Antibody Fv variants against a plasmid stabilization protein

Target, the plasmid stabilization protein from Bacillota bacterium: MNSEKTYLVLWTQSAQQDLARIIEFIARDNEANSKKLYKTVVRKAENLWQLPSQGRIAPELMDFGVEFYRELVISSWRLVYKVETERVLILAIFDGRRNVEDILFERLINDRGH

Starting Fv, with heavy (H:) and light (L:) chains each numbered sequentially: VH: EVKLQESGGGLVQPGGSLKLSCATSGFTSIVAQLYWVRQTPEKRLEWVAYIFLRSGYTYYPDTVKGRFTISRDNAKNTLYLQMSRLKSEDTAMYYCARFDYLNPKLYWGQGTTVTVSS VL: DIVLTQSPSSLSASLGDTITITCHASQNIDDDLSWYQQKPGNIPKLLIYKASTLHTGVPSRFSGSGSGTGFTLTISSLQPEDIATYYCQQDFSNPLTFGGGTKLEIK

Modelled complex:
Amino acid sequence: MNSEKTYLVLWTQSAQQDLARIIEFIARDNEANSKKLYKTVVRKAENLWQLPSQGRIAPELMDFGVEFYRELVISSWRLVYKVETERVLILAIFDGRRNVEDILFERLINDRGH
Amino acid sequence: EVKLQESGGGLVQPGGSLKLSCATSGFTSIVAQLYWVRQTPEKRLEWVAYIFLRSGYTYYPDTVKGRFTISRDNAKNTLYLQMSRLKSEDTAMYYCARFDYLNPKLYWGQGTTVTVSS
Amino acid sequence: DIVLTQSPSSLSASLGDTITITCHASQNIDDDLSWYQQKPGNIPKLLIYKASTLHTGVPSRFSGSGSGTGFTLTISSLQPEDIATYYCQQDFSNPLTFGGGTKLEIK
Repeated sequence: MNSEKTYLVLWTQSAQQDLARIIEFIARDNEANSKKLYKTVVRKAENLWQLPSQGRIAPELMDFGVEFYRELVISSWRLVYKVETERVLILAIFDGRRNVEDILFERLINDRGH
Repeated sequence: EVKLQESGGGLVQPGGSLKLSCATSGFTSIVAQLYWVRQTPEKRLEWVAYIFLRSGYTYYPDTVKGRFTISRDNAKNTLYLQMSRLKSEDTAMYYCARFDYLNPKLYWGQGTTVTVSS
Repeated sequence: DIVLTQSPSSLSASLGDTITITCHASQNIDDDLSWYQQKPGNIPKLLIYKASTLHTGVPSRFSGSGSGTGFTLTISSLQPEDIATYYCQQDFSNPLTFGGGTKLEIK
């Protein structure tokens, strides 16, 4: 990719659910920290419009030869996305201690026609 | 196109009760807060309740806590404010508002007037 | 709750003037401040967000500046349609809160 190409950044419903859950969970204990996290996440996700390759390939998936998914690490959270020809799809946000492979497979299996 | 439309305002005696409604439509994001914000006769803007859209957790300032209840009906995309033990200082224009986290801005309804007077 | 204190509470100016309105936050709010215009009988209308970013369709004679605790709204080349009350609003922390408002009149 060169610096002239741009991408439309889109949030899947699953990724929106993830973000909402995280914001609301943190806000119960620390409202200011919740606001900081969401702003950081949204800003970094939106910056993918110019340079979607800035995220790394999810390490768990490299061992299986799956290189379509990239991630940003934001504080203790992982934001997983897929780069398509003219857009970037934000697919999931989860605690960095969780296995991204399990989350993606769960999402892929549950995405049959719904 | 996003829309918020309040209803249910009116004239109420002190100590009375009133339930406001706000119909919402046209929103695609689920990462949001819904607010009731009032504008006093002195033109001050004050939040009186908010609710997280997804979880439904609710919050109130001390001035209305125990007297006001914010709630929503998921099936109807409607936000409510149940007001009880109304005081003259609750007289205001009440706005429904929505704060969208993915596009950080506050969307306003048209307002509904509540007058608490003998 | 974060308290926003606006100054002045009211202001009278002539057409063509440049005026400034200030908003002071009770704690650091980075650049998480918006400015709203409310004309009589209307709902509040967004002018500026992120302290200095002009909202779509707002005339360039409106500008905002500041960060941390001190913020300024500037209106240059004052026009008759600028008669309104102006409010600042923060989204740094829950709940969202508003300044007390500044009523602008044209003499």

All structures and binding changes here came from computer prediction, and none was measured.

(1) Modeling suggested that, upon H:I30H + H:R54Q, the binder lost affinity. In the starting design, the first reference, H:I30 lay against target Q16 and Q17. H:R54 hydrogen-bonded to Q17, rested on A20 and R21, and formed a salt bridge with E24. Glutamine cannot supply that charge, but the variant could not be placed reliably, so neither replacement could be singled out.

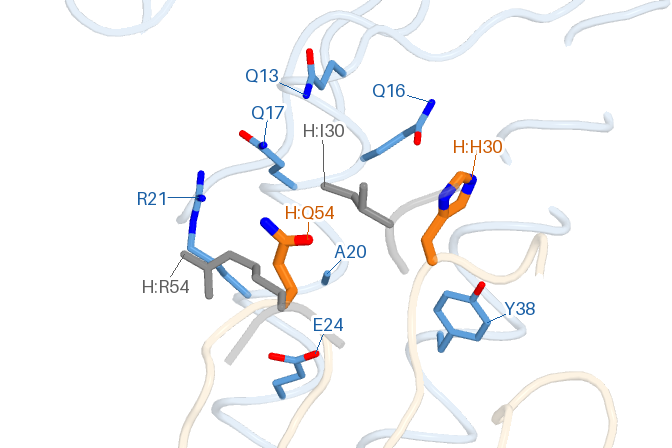
H:I30H + H:R54Q near target Q16, Q17, A20, R21 and E24, with old side chains in gray, new ones in orange and target residues in blue. Dashes in these pictures mark polar contacts in a single prediction; the discussion ignores those that don't recur across predictions.

(2) Predicted affinity following H:S55R + L:S93V turned out far lower, and the binding geometry became uncertain. H:S55 in CDR-H2 had hydrogen-bonded to target E24 through both backbone and side chain, while L:S93 only grazed E31, A32 and K35. Arginine might seem a natural partner for glutamate, but it may have been too long for a spot where a small hydroxyl already fitted.

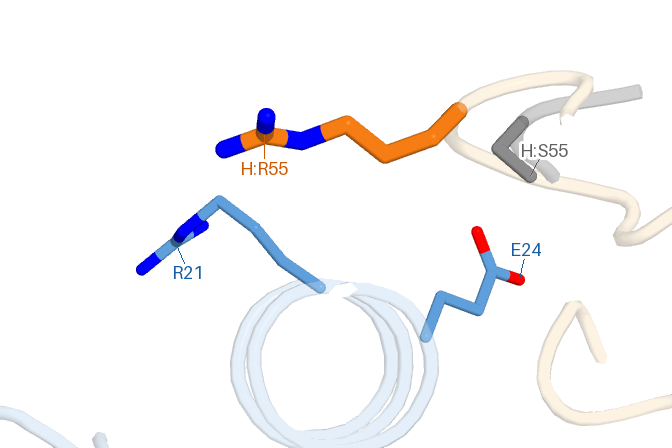
H:S55R beside target R21 and E24.

(3) With H:V31K + H:R54Y applied, binding was presumably much reduced, as the model found no dependable arrangement. H:V31 in CDR-H1 had nestled against target Q16, L19 and A20. Lysine brought a charge to this largely nonpolar patch, while tyrosine at H:54 removed the charge that paired with E24. Either could have contributed.

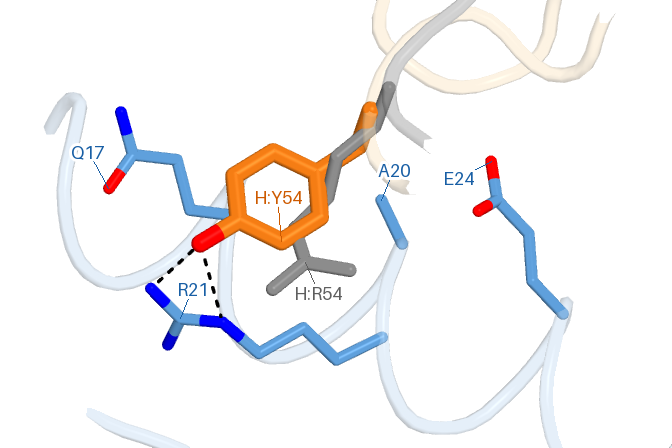
H:R54Y among target Q17, A20, R21 and E24.

(4) For H:R54H + H:Y59I, the predicted outcome was essentially no change in affinity. H:H54 kept the contact with target A20 and made a backbone hydrogen bond to E24, giving up the salt bridge and the bond to Q17. H:Y59's faint contacts with R28 and E31 disappeared, and L:N94 gained a hydrogen bond to E31. The arginine thus seemed dispensable, perhaps because repulsion from nearby R21 offset its benefits.

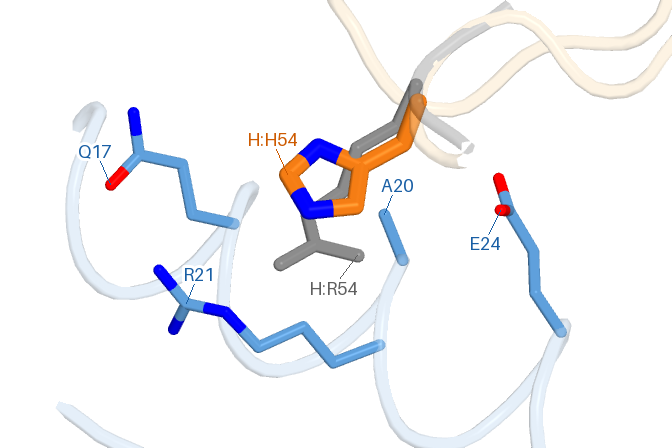
H:R54H with target Q17, A20, R21 and E24.

(5) Modeling suggested that H:Y101S + L:D32P cost the binder a great deal of affinity, leaving no trustworthy complex to inspect. The H:Y101 ring in CDR-H3 had covered target I23 and Y38, and L:D32 in CDR-L1 had formed a salt bridge with K39. Serine is too small to cover the same surface, and proline is uncharged and restricts the backbone, so two anchors probably went at once.

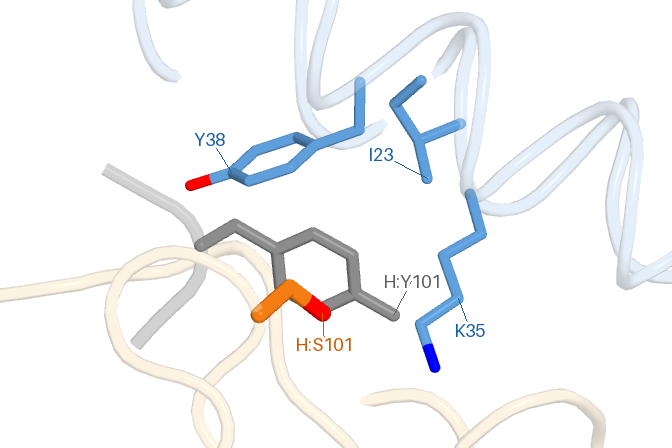
H:Y101S near target I23, K35 and Y38.

(6) Computed affinity following H:P104D + L:N94R came out higher, and this variant became the reference. H:P104 had only skimmed target Y38, whereas the aspartate formed a salt bridge with K39. L:N94 had simply rested against E31, whereas the arginine added a salt bridge to it and a hydrogen bond to the A27 backbone. Both new charges met opposite ones, a plausible source of their joint gain. The binder also shifted: H:I30 and H:V31 gave up interactions with Q16, H:V31 reached I23 and Y38, and H:Q33 bonded to E31.

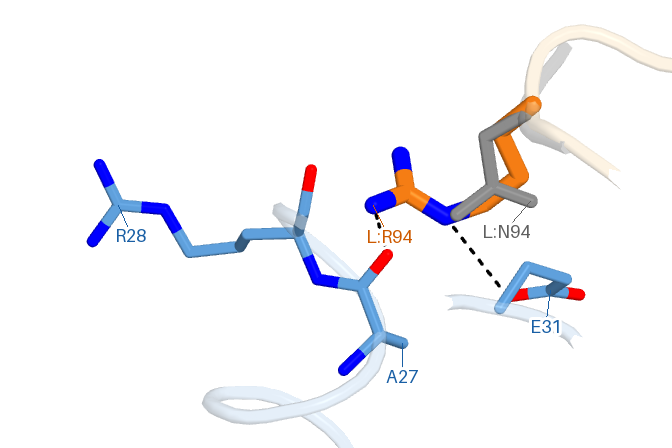
L:N94R near target A27, R28 and E31, with the old binder laid onto the new pose.

(7) With H:V31I + L:F92D applied, binding was predicted to weaken. Isoleucine kept valine's contacts with target A20, I23 and Y38 and added L19. L:D92 retained the backbone hydrogen bond to A32 but lost the ring's contact with it, and H:L102 came away from Y38. The extra bulk at H:31 may have disturbed the fit, or the acid may have suited L:92 poorly.

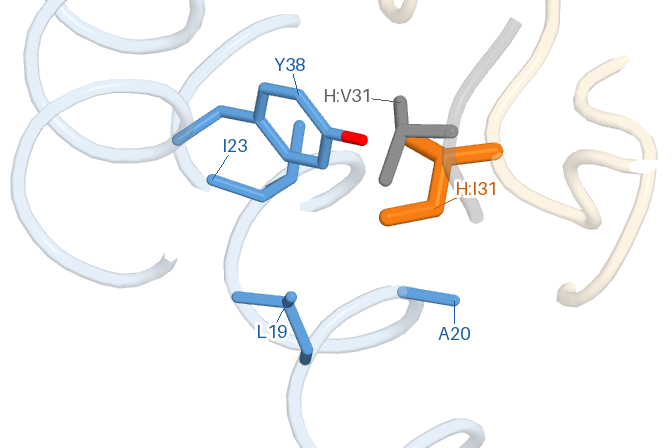
H:V31I against target L19, A20, I23 and Y38.

(8) For H:Y101E + L:D32V, the prediction was a loss of affinity. H:Y101 had spanned target I23, S34, K35 and Y38 and hydrogen-bonded to E31, but glutamate touched only Y38. Valine at L:32 abolished a salt bridge, which in the shifted pose had been with K35. New CDR-H1 contacts with Y38 apparently could not make up for losing both the ring and the ion pair.

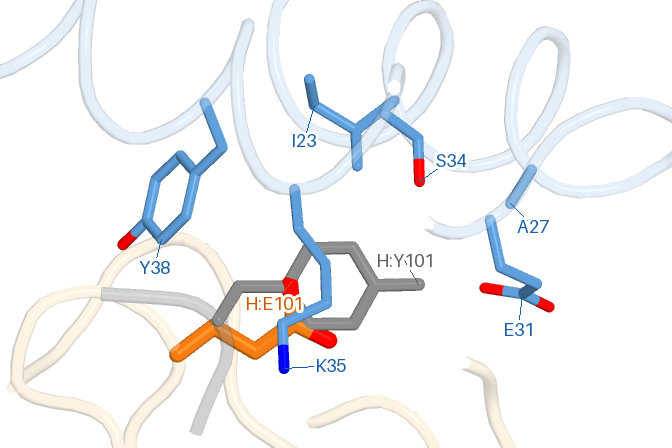
H:Y101E with target I23, E31, S34, K35 and Y38.

(9) Modeling suggested that, upon H:Q33I + H:Y101F, the binder gained affinity, making this the new reference. Both replacements gave up hydrogen bonds to target E31, which H:I33 only brushed. H:F101 stayed on I23, K35 and Y38 and traded its S34 contact for nonpolar contacts with A27 and E31. Elsewhere, H:S29 bonded to Y38, H:L102 reached V42, and the L:R94 backbone bonded to E31. Better overall packing may have outweighed the lost bonds.

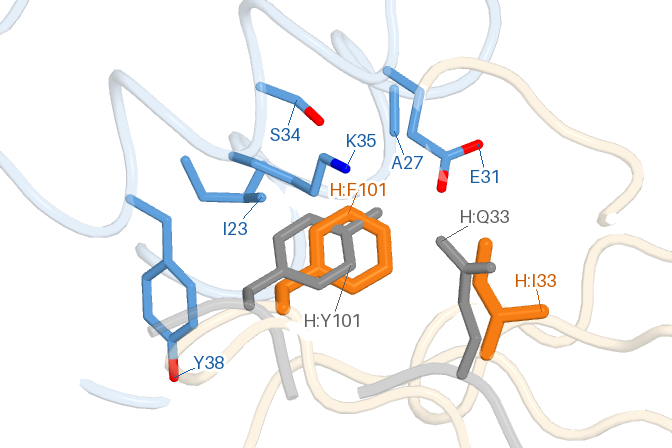
H:Q33I + H:Y101F around target I23, A27, E31, K35 and Y38.

(10) Expected affinity following L:D32Q + L:D91K was lower. Both aspartates had formed salt bridges with target K35. L:Q32 hardly reached that lysine, L:K91 kept only the backbone hydrogen bond, and L:F92 lost its packing against A32. Turning an acidic pair into a neutral and a basic residue probably made this a poor site for K35.

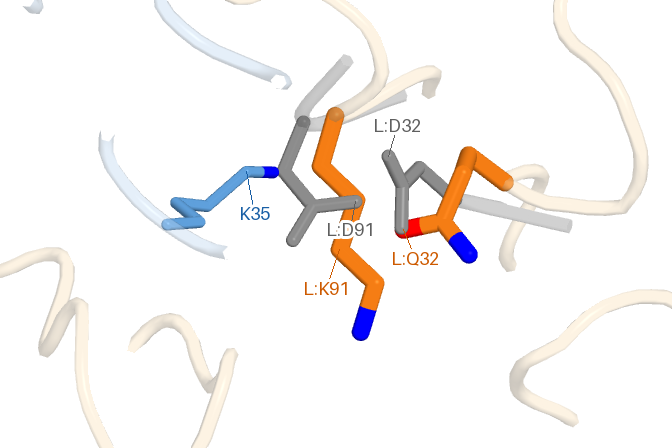
L:D32Q + L:D91K beside target K35.

(11) With L:D91E + L:R94Y applied, modeled binding was reduced. L:E91 preserved the charge and the backbone bond to target K35 but lost the salt bridge, suggesting that side-chain length mattered too. L:R94 had contacted and hydrogen-bonded to both R28 and E31, while tyrosine merely lay against E31. CDR-H3 also lost contacts with E31, K39 and V42.

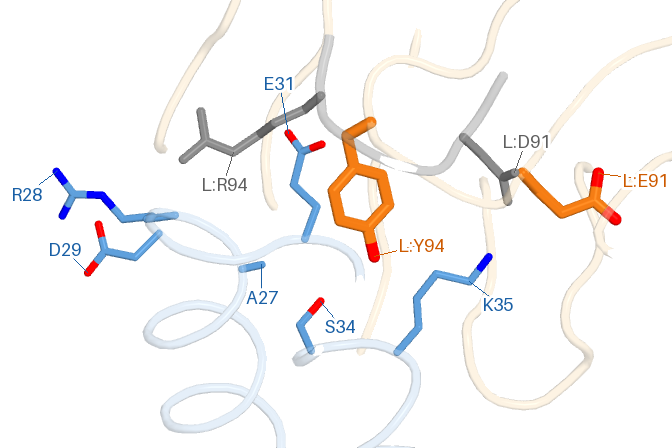
L:D91E + L:R94Y near target R28, E31 and K35.

(12) For H:R54S + H:F101Y, the predicted outcome was about the same affinity, so the reference stood. H:S54 lost the contact with target A20 but kept the backbone bond to E24, which needs no particular side chain. H:Y101 held I23, K35 and Y38, touching S34 in place of A27 and E31. L:R94 exchanged its R28 contacts for a salt bridge with E31. Either aromatic ring seemed to fit at H:101.

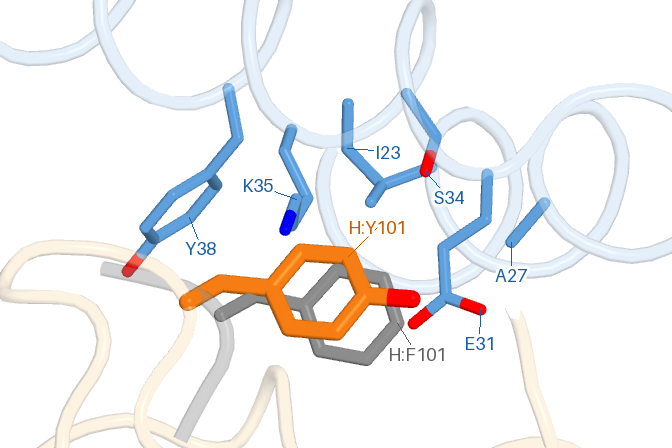
H:F101Y among target I23, A27, E31, S34, K35 and Y38.

(13) Modeling suggested that H:F101Y + L:F92K raised affinity, and the pair was carried forward as the reference. The restored tyrosine covered target I23, S34, K35 and Y38, this time hydrogen-bonding to S34. L:K92 lost phenylalanine's contacts with A32 and only grazed D29 and N30. H:I30 gained contact with Q17, H:I33 with E31, and the H:L53 backbone with E24, while H:S29 and H:L102 loosened their hold around Y38. Since H:F101Y had brought no gain alongside H:R54S, the lysine may have helped, perhaps through attraction to D29, though no salt bridge appeared.

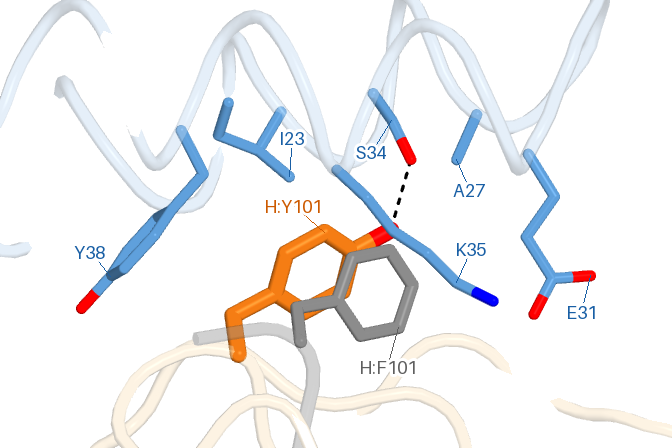
H:F101Y with target I23, S34, K35 and Y38.

(14) Predicted affinity following H:R54D + H:K105R fell sharply. H:D54 kept the target A20 contact and the backbone bond to E24, but lost Q17 and R21 and put a negative charge beside E24. The H:Y101 bond to S34 also went. Neither residue at H:105 made steady contact, so repulsion from E24 was the likelier cause, consistent with histidine and serine having been tolerated at H:54.

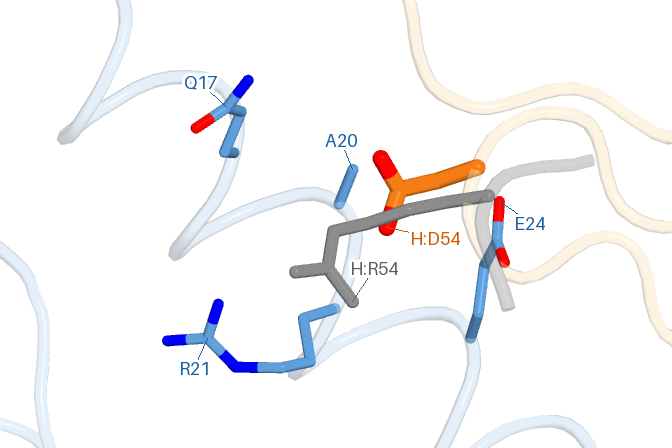
H:R54D near target Q17, A20, R21 and E24.

(15) With H:L53Y + H:L102G applied, binding was presumably maintained, and the reference was kept. H:53 bonded to target E24 through its backbone with either residue, and H:102 made only glancing contact with Y38 before and after. L:D32 lost its contact with A32 at no evident cost. Neither replaced side chain had been doing much at this interface, which probably explained the tolerance.

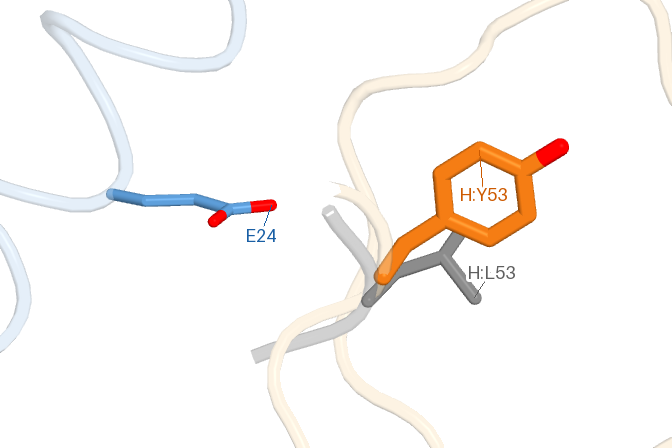
H:L53Y beside target E24.

(16) For H:Y35A + H:Y101M, the prediction was a large loss of affinity, with no well-defined binding mode. H:Y35 had hydrogen-bonded to target E31, which an alanine side chain cannot do. Methionine at H:101 was hydrophobic but lacked both the flat ring that covered I23, K35 and Y38 and the hydroxyl that bonded to S34. The two effects could not be separated.

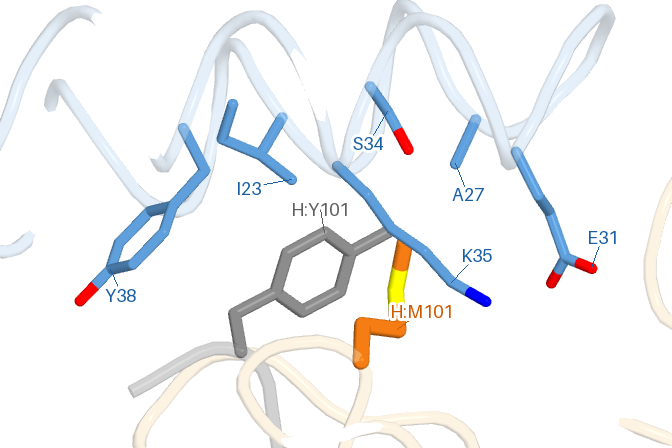
H:Y101M near target I23, S34, K35 and Y38.

(17) Modeling suggested that, upon H:S29K + L:Y49W, the binder lost affinity. H:S29 had lightly touched target Y38, and lysine made no lasting contact. Framework position L:49 only skimmed K39 with either ring. H:I30 and H:R54 both lost hold of Q17, hinting at an indirect effect, but the contacts at the replaced positions did not explain the drop.

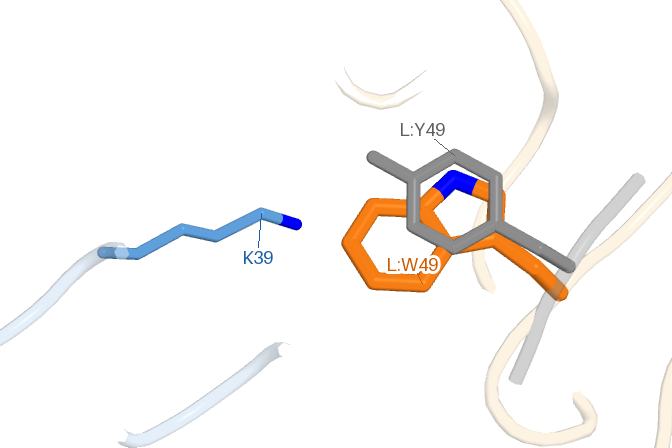
L:Y49W beside target K39.

(18) Computed affinity following H:Y101A + H:L102V was far lower, and the binder adopted a different pose. H:A101 left target I23, S34, K35 and Y38 to lie against K39, and both new residues made backbone hydrogen bonds to R43. Since H:102 had tolerated even glycine, losing the H:101 ring was the more probable cause.

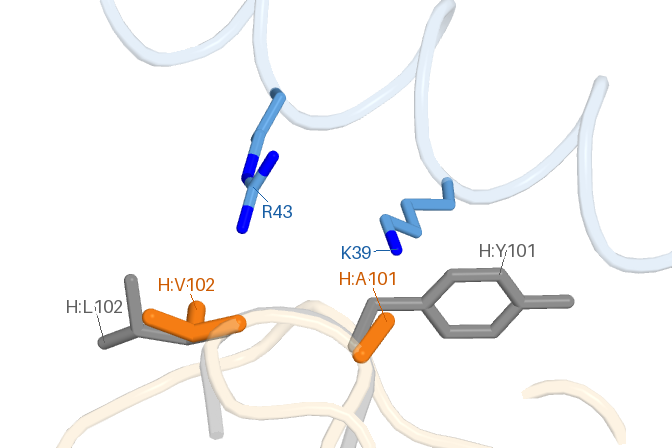
H:Y101A + H:L102V near target K39 and R43, with the old binder laid onto the new pose.

The best design overall was variant 13, carrying H:Q33I + H:P104D + L:F92K + L:N94R, with H:101 back at its original tyrosine. It was predicted to bind far better than the starting Fv, with moderate confidence in the modeled interface.

Final Fv: VH: EVKLQESGGGLVQPGGSLKLSCATSGFTSIVAILYWVRQTPEKRLEWVAYIFLRSGYTYYPDTVKGRFTISRDNAKNTLYLQMSRLKSEDTAMYYCARFDYLNDKLYWGQGTTVTVSS VL: DIVLTQSPSSLSASLGDTITITCHASQNIDDDLSWYQQKPGNIPKLLIYKASTLHTGVPSRFSGSGSGTGFTLTISSLQPEDIATYYCQQDKSRPLTFGGGTKLEIK

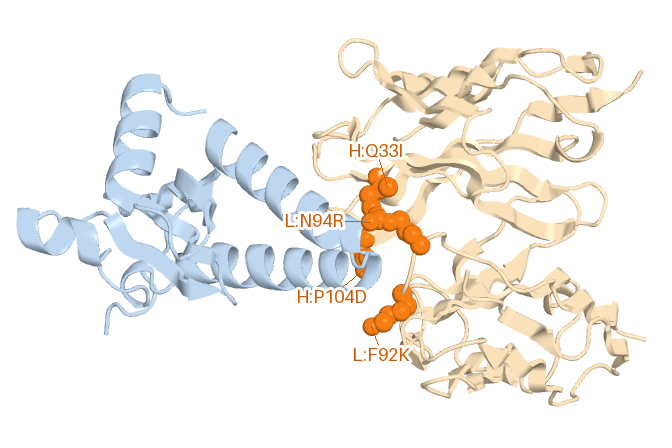
The whole final complex, with the target in pale blue, the binder in pale orange and side chains that differ from the start as orange spheres.

For this largely helical site, the predictions favored an aromatic ring at H:101, tyrosine or phenylalanine, over target I23, K35 and Y38. Every variant with a nonaromatic residue there fared worse, although each carried a second replacement. Beside it, the best design kept H:V31 against A20, I23 and Y38, and H:I30 against Q16, Q17 and A20.

Around that core, the predictions favored complementary charges and hydrogen-bond partners. Aspartates at H:104 and L:91 paired with target K39 and K35, and keeping L:D32 nearby also looked preferable. Target E31 was met by H:Y35 and H:I33, while L:R94 bonded to the backbone of A27 and R28. Target E24 was held by the small H:S55 and the CDR-H2 backbone. Lysine at L:92 accompanied a gain, though its role remained unclear.

There appeared to be room for variation at H:53, H:59 and H:102, and for histidine or serine at H:54. The predictions argued against removing the H:101 ring, placing an acid at H:54 beside E24, putting long basic side chains at H:31 or H:55, and stripping or reversing the negative charge that faced K35.